# Mutating a nanobody against a GIY-YIG nuclease family protein

The nanobody covered a patch of β-strand surface on its target, a GIY-YIG nuclease family protein from Bacteroidota. Aromatic and aliphatic side chains formed the middle of the patch, with helices and loops around its edge. Every structure and binding outcome described here came from computation, and none was measured by experiment.

Target sequence: MYFAYVIQCINFPDYFYKGHCENLEVRLKQHNSLKTKSNKHYAPFRIVYFEPFDTRDQAILKEKYWKTGAGRRYLQKILITVP

Starting nanobody, numbered sequentially rather than by an antibody scheme: DVQLVESGGGLVHPGGSLRLSCAASGRTDSIQMSGWFRQAPGKDREFVAAIMTINGNTYYADSVQGRFTISRDNDKNSVYLQMNSLKPEDTAVYYCAAIALHYSRGGTYIKEYWGRGTQVTVSS

Backbone model:
Amino acid sequence: MYFAYVIQCINFPDYFYKGHCENLEVRLKQHNSLKTKSNKHYAPFRIVYFEPFDTRDQAILKEKYWKTGAGRRYLQKILITVP
Amino acid sequence: DVQLVESGGGLVHPGGSLRLSCAASGRTDSIQMSGWFRQAPGKDREFVAAIMTINGNTYYADSVQGRFTISRDNDKNSVYLQMNSLKPEDTAVYYCAAIALHYSRGGTYIKEYWGRGTQVTVSS
């Protein structure tokens, strides 16, 4: 099983990162250990949303969608309900 | 801690139906995803279906799409799997699972919870 996920910078709450993985806990630990090139300066992060998928390709497609303008607007509507 | 208890498994003929139930107890307010997995003898555990707490969206493995329906009853802290048009290939132990997210000062703590499973057998 695969996931598409959204993480939020705890210290800069307007900064979000979208990705995919096989294991949410492992991937979050990687982000918080400063091992990712694109967002290492924004750790620590929290997971604010995810969706499960049967295949990696489905998770990749969802991640790509979330990186579009339409996808960002969709996530904004969902994330209003995240405490 | 969260405890998950499955029920509703059994023996059915091909083309029959079953409804699995998963009752959750304990600290259930942190659950973000509930779902069903299955494991046939000699095979890896595979995803069947999931439901998201935040928006109620559902997700299905291709092998069960159109035949199985996942649903949730918030008042009973329960998740259901309606299985229609059952095939011998659906024979497996079915596990209820949940992913909980806990927020802390340093980030997110992720916890997976699993039930003990319920046997579903589809046979003549």

At the start, nanobody residues Q32, M33, M52, I99 and L101 gathered around target F50. CDR2 formed hydrogen bonds with target Y49, E51 and Y74, while CDR3 lay along target R46 and I47 and reached the helix bearing target L24, E25 and L28. Each mutant was made from the working design, the best nanobody so far, and compared with it.

1. The I110→S mutation severely compromised predicted affinity for the target. In CDR3, I110 had packed against target L24, E25 and I47, and with serine the nanobody could not be placed with confidence. A small polar side chain was probably a poor cover for this largely nonpolar spot. The mutant was discarded.

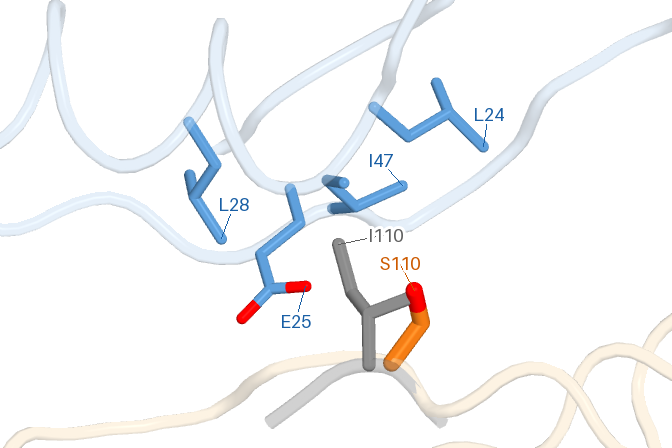
I110→S, laid onto the earlier design's pose, is shown with target L24, E25, L28 and I47 (old side chain gray, new one orange, target residues blue). Dashes in these pictures mark polar contacts in a single prediction; the discussion ignores those that don't recur across predictions.

2. The N55→L change was predicted to hurt binding badly and was also dropped. N55 in CDR2 had formed a hydrogen bond with target Y49. Leucine is similar in size but has no polar group to make that bond, which may explain why no reliable complex emerged.

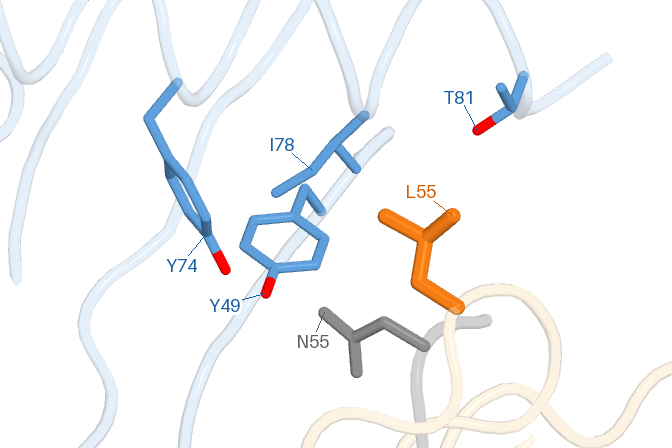
N55→L is shown with target Y49, Y74, I78 and T81.

3. Per the model, S34→M + G106→F probably boosted affinity, and both mutations entered the working design. Position 34 in CDR1 had no stable contact with the target before or after. G106 in CDR3 had grazed target I10 and P44, whereas F106 made no lasting contact. The contacts therefore did not explain the gain, and neither mutation could be credited alone.

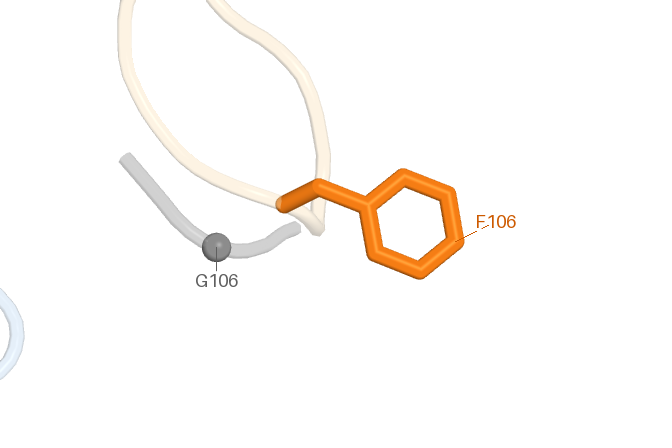
G106→F is shown with no target residue near enough to be drawn.

4. According to the structural model, M52→L + I110→M greatly decreased binding. M52 in CDR2 had rested on target F50, and I110 on target L24, E25 and I47. Both replacements were hydrophobic, yet the mutant had no dependable binding mode, suggesting that shape mattered at one or both sites. Neither was kept.

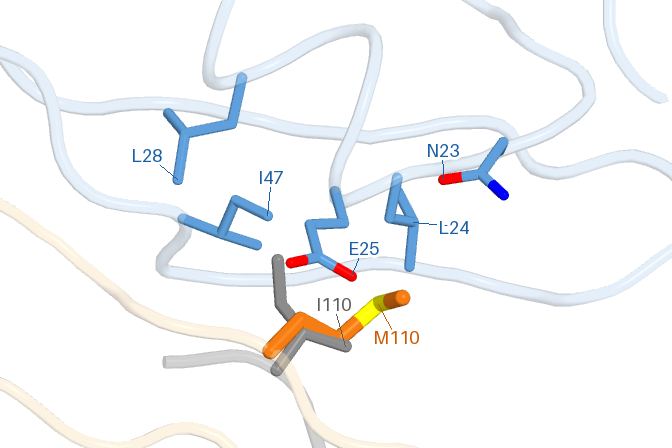
I110→M is shown with target N23, L24, E25, L28 and I47.

5. The I54→V + Y59→P mutations sharply reduced predicted affinity and were rejected. In CDR2, I54 had lain against target Y49 and T81, while Y59 had hydrogen-bonded to target E51 and covered E51, P52 and F53. The mutant's placement was uncertain. Proline removes both ring and hydroxyl and can disrupt a strand, making it the likelier cause, although the shorter valine may have contributed.

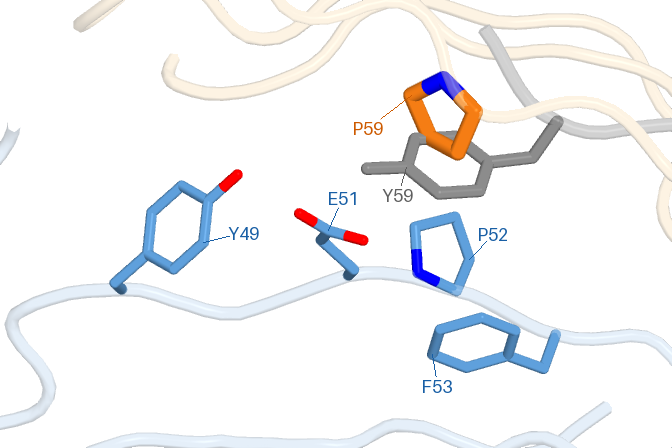
Y59→P is shown with target Y49, E51, P52 and F53.

6. The N57→S + Y103→R change hurt modelled binding severely and was set aside. N57 in CDR2 had hydrogen-bonded to target Y74. Y103 in CDR3 had packed against target R46 and P83 and bonded to the backbone of target I47. No convincing complex remained, perhaps because serine was too short or because arginine brought positive charge next to target R46.

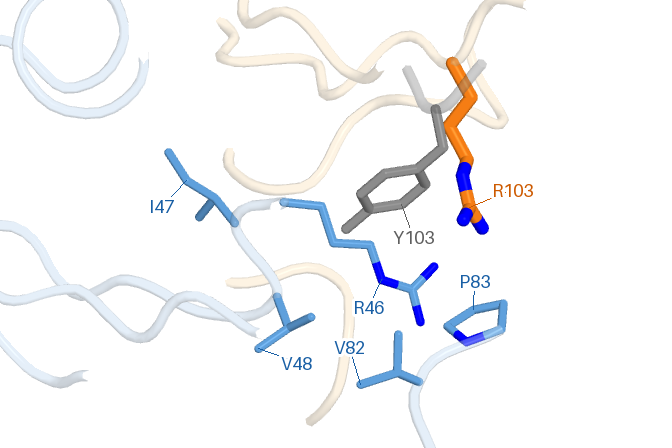
Y103→R is shown with target R46, I47, V48, V82 and P83.

7. Per the model, I54→Q + N57→Y probably lowered affinity by a wide margin, so the working design stood. Glutamine put a polar amide where I54 had met target Y49 and T81, and tyrosine put a bulky ring where N57 had bonded to target Y74. Either could have spoiled the fit, and there was no trustworthy structure to tell them apart.

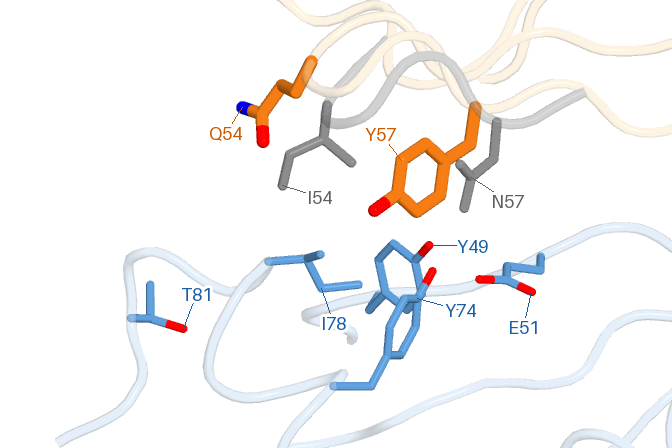
I54→Q + N57→Y is shown with target Y49, E51, Y74, I78 and T81.

8. According to the structural model, T108→V decreased binding steeply, and it was not retained. T108 in CDR3 only brushed target L28, R46 and I47 in the working design, though it had hydrogen-bonded to the I47 backbone at the start. Valine has nearly the same shape, with a methyl in place of the hydroxyl. The loss of a well-defined complex thus pointed to a role for that hydroxyl.

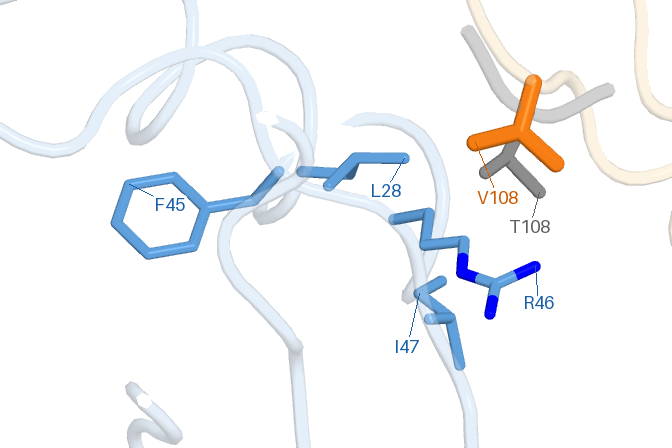
T108→V is shown with target L28, F45, R46 and I47.

9. The G107→T mutation boosted predicted affinity and was carried forward. G107 in CDR3 had made no consistent contact, whereas threonine lightly touched target I10, L28, N32 and F45. These small contacts may have helped, as may the stiffer backbone that comes with replacing glycine.

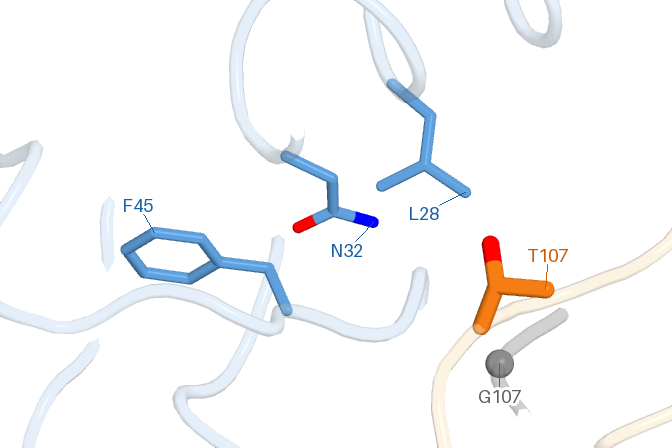
G107→T is shown with target L28, N32 and F45.

10. The M33→F change was computed to hurt binding greatly and was discarded. M33 in CDR1 had fitted against target F50 and P52, and phenylalanine left the nanobody without a reliable placement. Flexible methionine probably adapted to a space that a rigid ring could not.

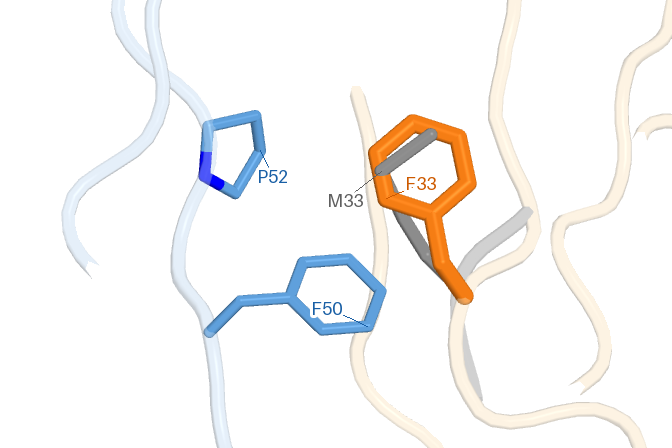
M33→F is shown with target F50 and P52.

11. Per the model, I110→L probably lowered affinity drastically, and isoleucine stayed. I110 had been packing against target E25 and I47, but its isomer gave no credible complex. Leucine is as large and about as hydrophobic but branches one carbon farther out, so branching at the β-carbon appeared to matter.

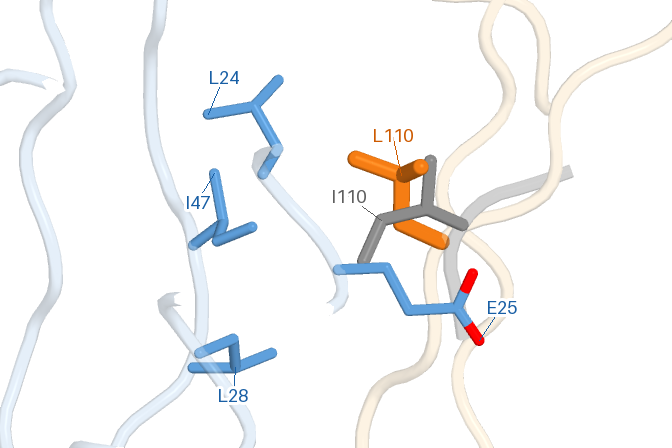
I110→L is shown with target L24, E25, L28 and I47.

12. According to the structural model, M33→F + T107→I strongly decreased binding, and the pair was rejected. M33 had packed against target F50 and P52, and T107 had skimmed target I10, L28, N32 and F45. The mutant could not be positioned reliably. Because M33→F alone had done the same, the result said little about isoleucine at 107.

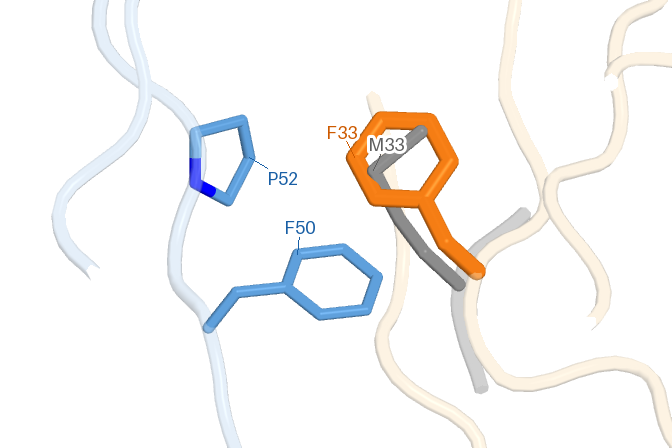
M33→F, one mutation of the pair, is shown with target F50 and P52.

13. The Y59→F + T108→W mutations heavily compromised predicted affinity and were dropped. Phenylalanine kept the ring that had covered target E51, P52 and F53 but lacked the hydroxyl for bonding to E51. Tryptophan added great bulk where T108 had bonded to the backbone of target I47. Either change might account for the poorly defined complex.

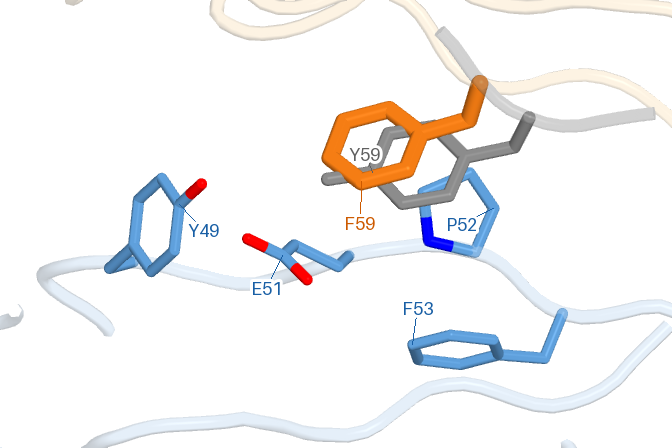
Y59→F is shown with target Y49, E51, P52 and F53.

14. The H102→Y + I110→V change helped predicted binding, and both mutations joined the working design. Position 102 in CDR3 had no persistent target contact with either residue. V110 packed against target L24 and E25, where I110 had met E25 and I47, and nanobody T108 gained packing on target I47. Valine preserved the β-branch, consistent with the earlier results at 110, but its contribution could not be separated from that of Y102.

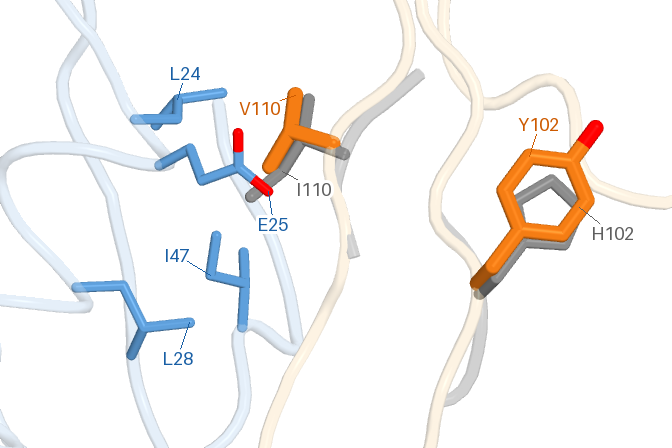
H102→Y + I110→V is shown with target L24, E25, L28 and I47.

15. Per the model, N57→R + R105→Y probably lowered affinity, and neither was adopted. R57 kept the hydrogen bond to target Y74 but placed its positive charge near target K62. Position 105 in CDR3 made only glancing contact with target I10 before and after. Charge repulsion was a plausible cause, though it was not tested alone.

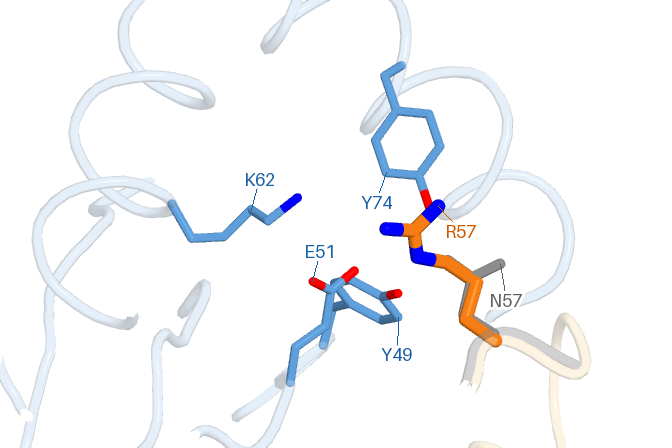
N57→R is shown with target Y49, E51, K62 and Y74.

16. According to the structural model, I99→T + L101→F decreased binding, so the working design was unchanged. In CDR3, I99 had packed against target F3 and F50, whereas threonine scarcely reached F50. F101 kept leucine's contacts with target I47 and F50 and added L24, and nanobody T107 gained a hydrogen bond to target N32. The lost packing at 99 may have outweighed these additions.

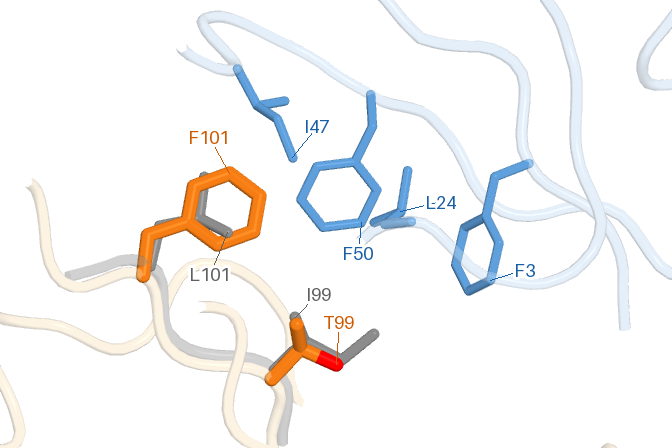
I99→T + L101→F is shown with target F3, L24, I47 and F50.

17. The N55→V + L101→I mutations severely compromised modelled affinity and were not kept. V55 exchanged the hydrogen bond to target Y49 for packing on target I78, while I101 still met target I47 and F50. Nanobody T108 lost its backbone bond and packing at target I47 and leaned on target L28 and R46 instead. The result echoed N55→L, although the altered CDR3 contacts may also have counted.

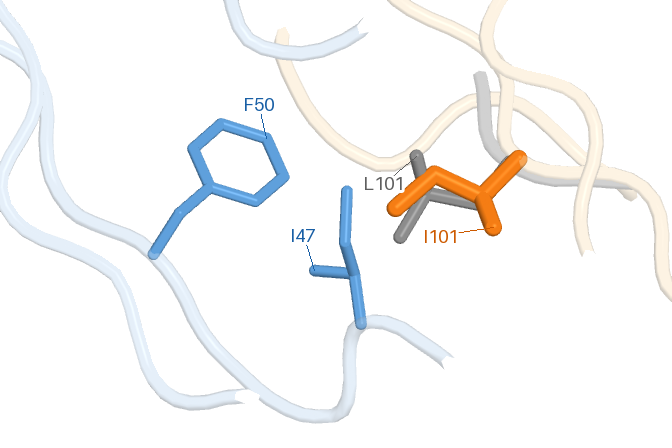
L101→I is shown with target I47 and F50.

The best design overall was mutant 14, which carried S34→M + H102→Y + G106→F + G107→T + I110→V. Its interface was modelled with confidence, and its predicted binding was far better than that of the starting nanobody.

Final sequence: DVQLVESGGGLVHPGGSLRLSCAASGRTDSIQMMGWFRQAPGKDREFVAAIMTINGNTYYADSVQGRFTISRDNDKNSVYLQMNSLKPEDTAVYYCAAIALYYSRFTTYVKEYWGRGTQVTVSS

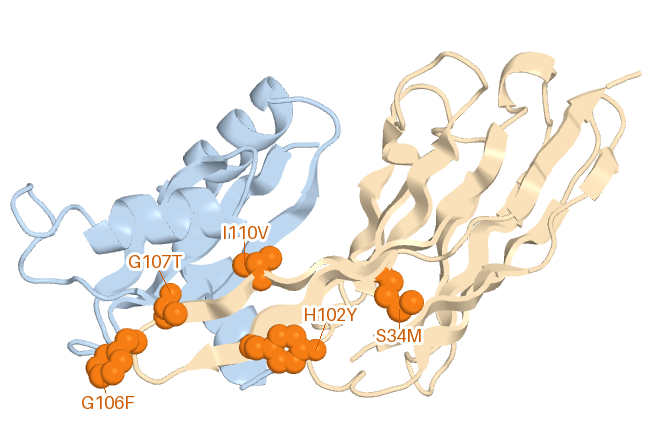
The whole final complex is shown with the target pale blue, the nanobody pale orange and the side chains that differ from the start as orange spheres.

The predictions favored a binder that surrounded target F50 with closely fitted, mostly aliphatic side chains: M33, M52, I99 and L101, together with Q32. Beside this core they favored neutral hydrogen-bonding residues in CDR2, with N55, N57 and Y59 meeting target Y49, Y74 and E51, respectively, and hydrophobic I54 resting on target Y49. In CDR3, Y103 and T108 held the backbone of target I47, threonine outperformed glycine at 107, and position 110 appeared to need a β-branched hydrophobic residue, valine or isoleucine. Framework F37 and F47 covered target M1 but were never varied, and M34, Y102 and F106 came with improvements despite making no steady contact.

The clearest things to avoid, according to the predictions, were phenylalanine at binder position 33, nonpolar replacements for N55 or T108, and serine or leucine at 110. Paired mutations argued less directly against arginine near target K62 or R46, a smaller polar residue at binder position 99, and replacing the binder's Y59.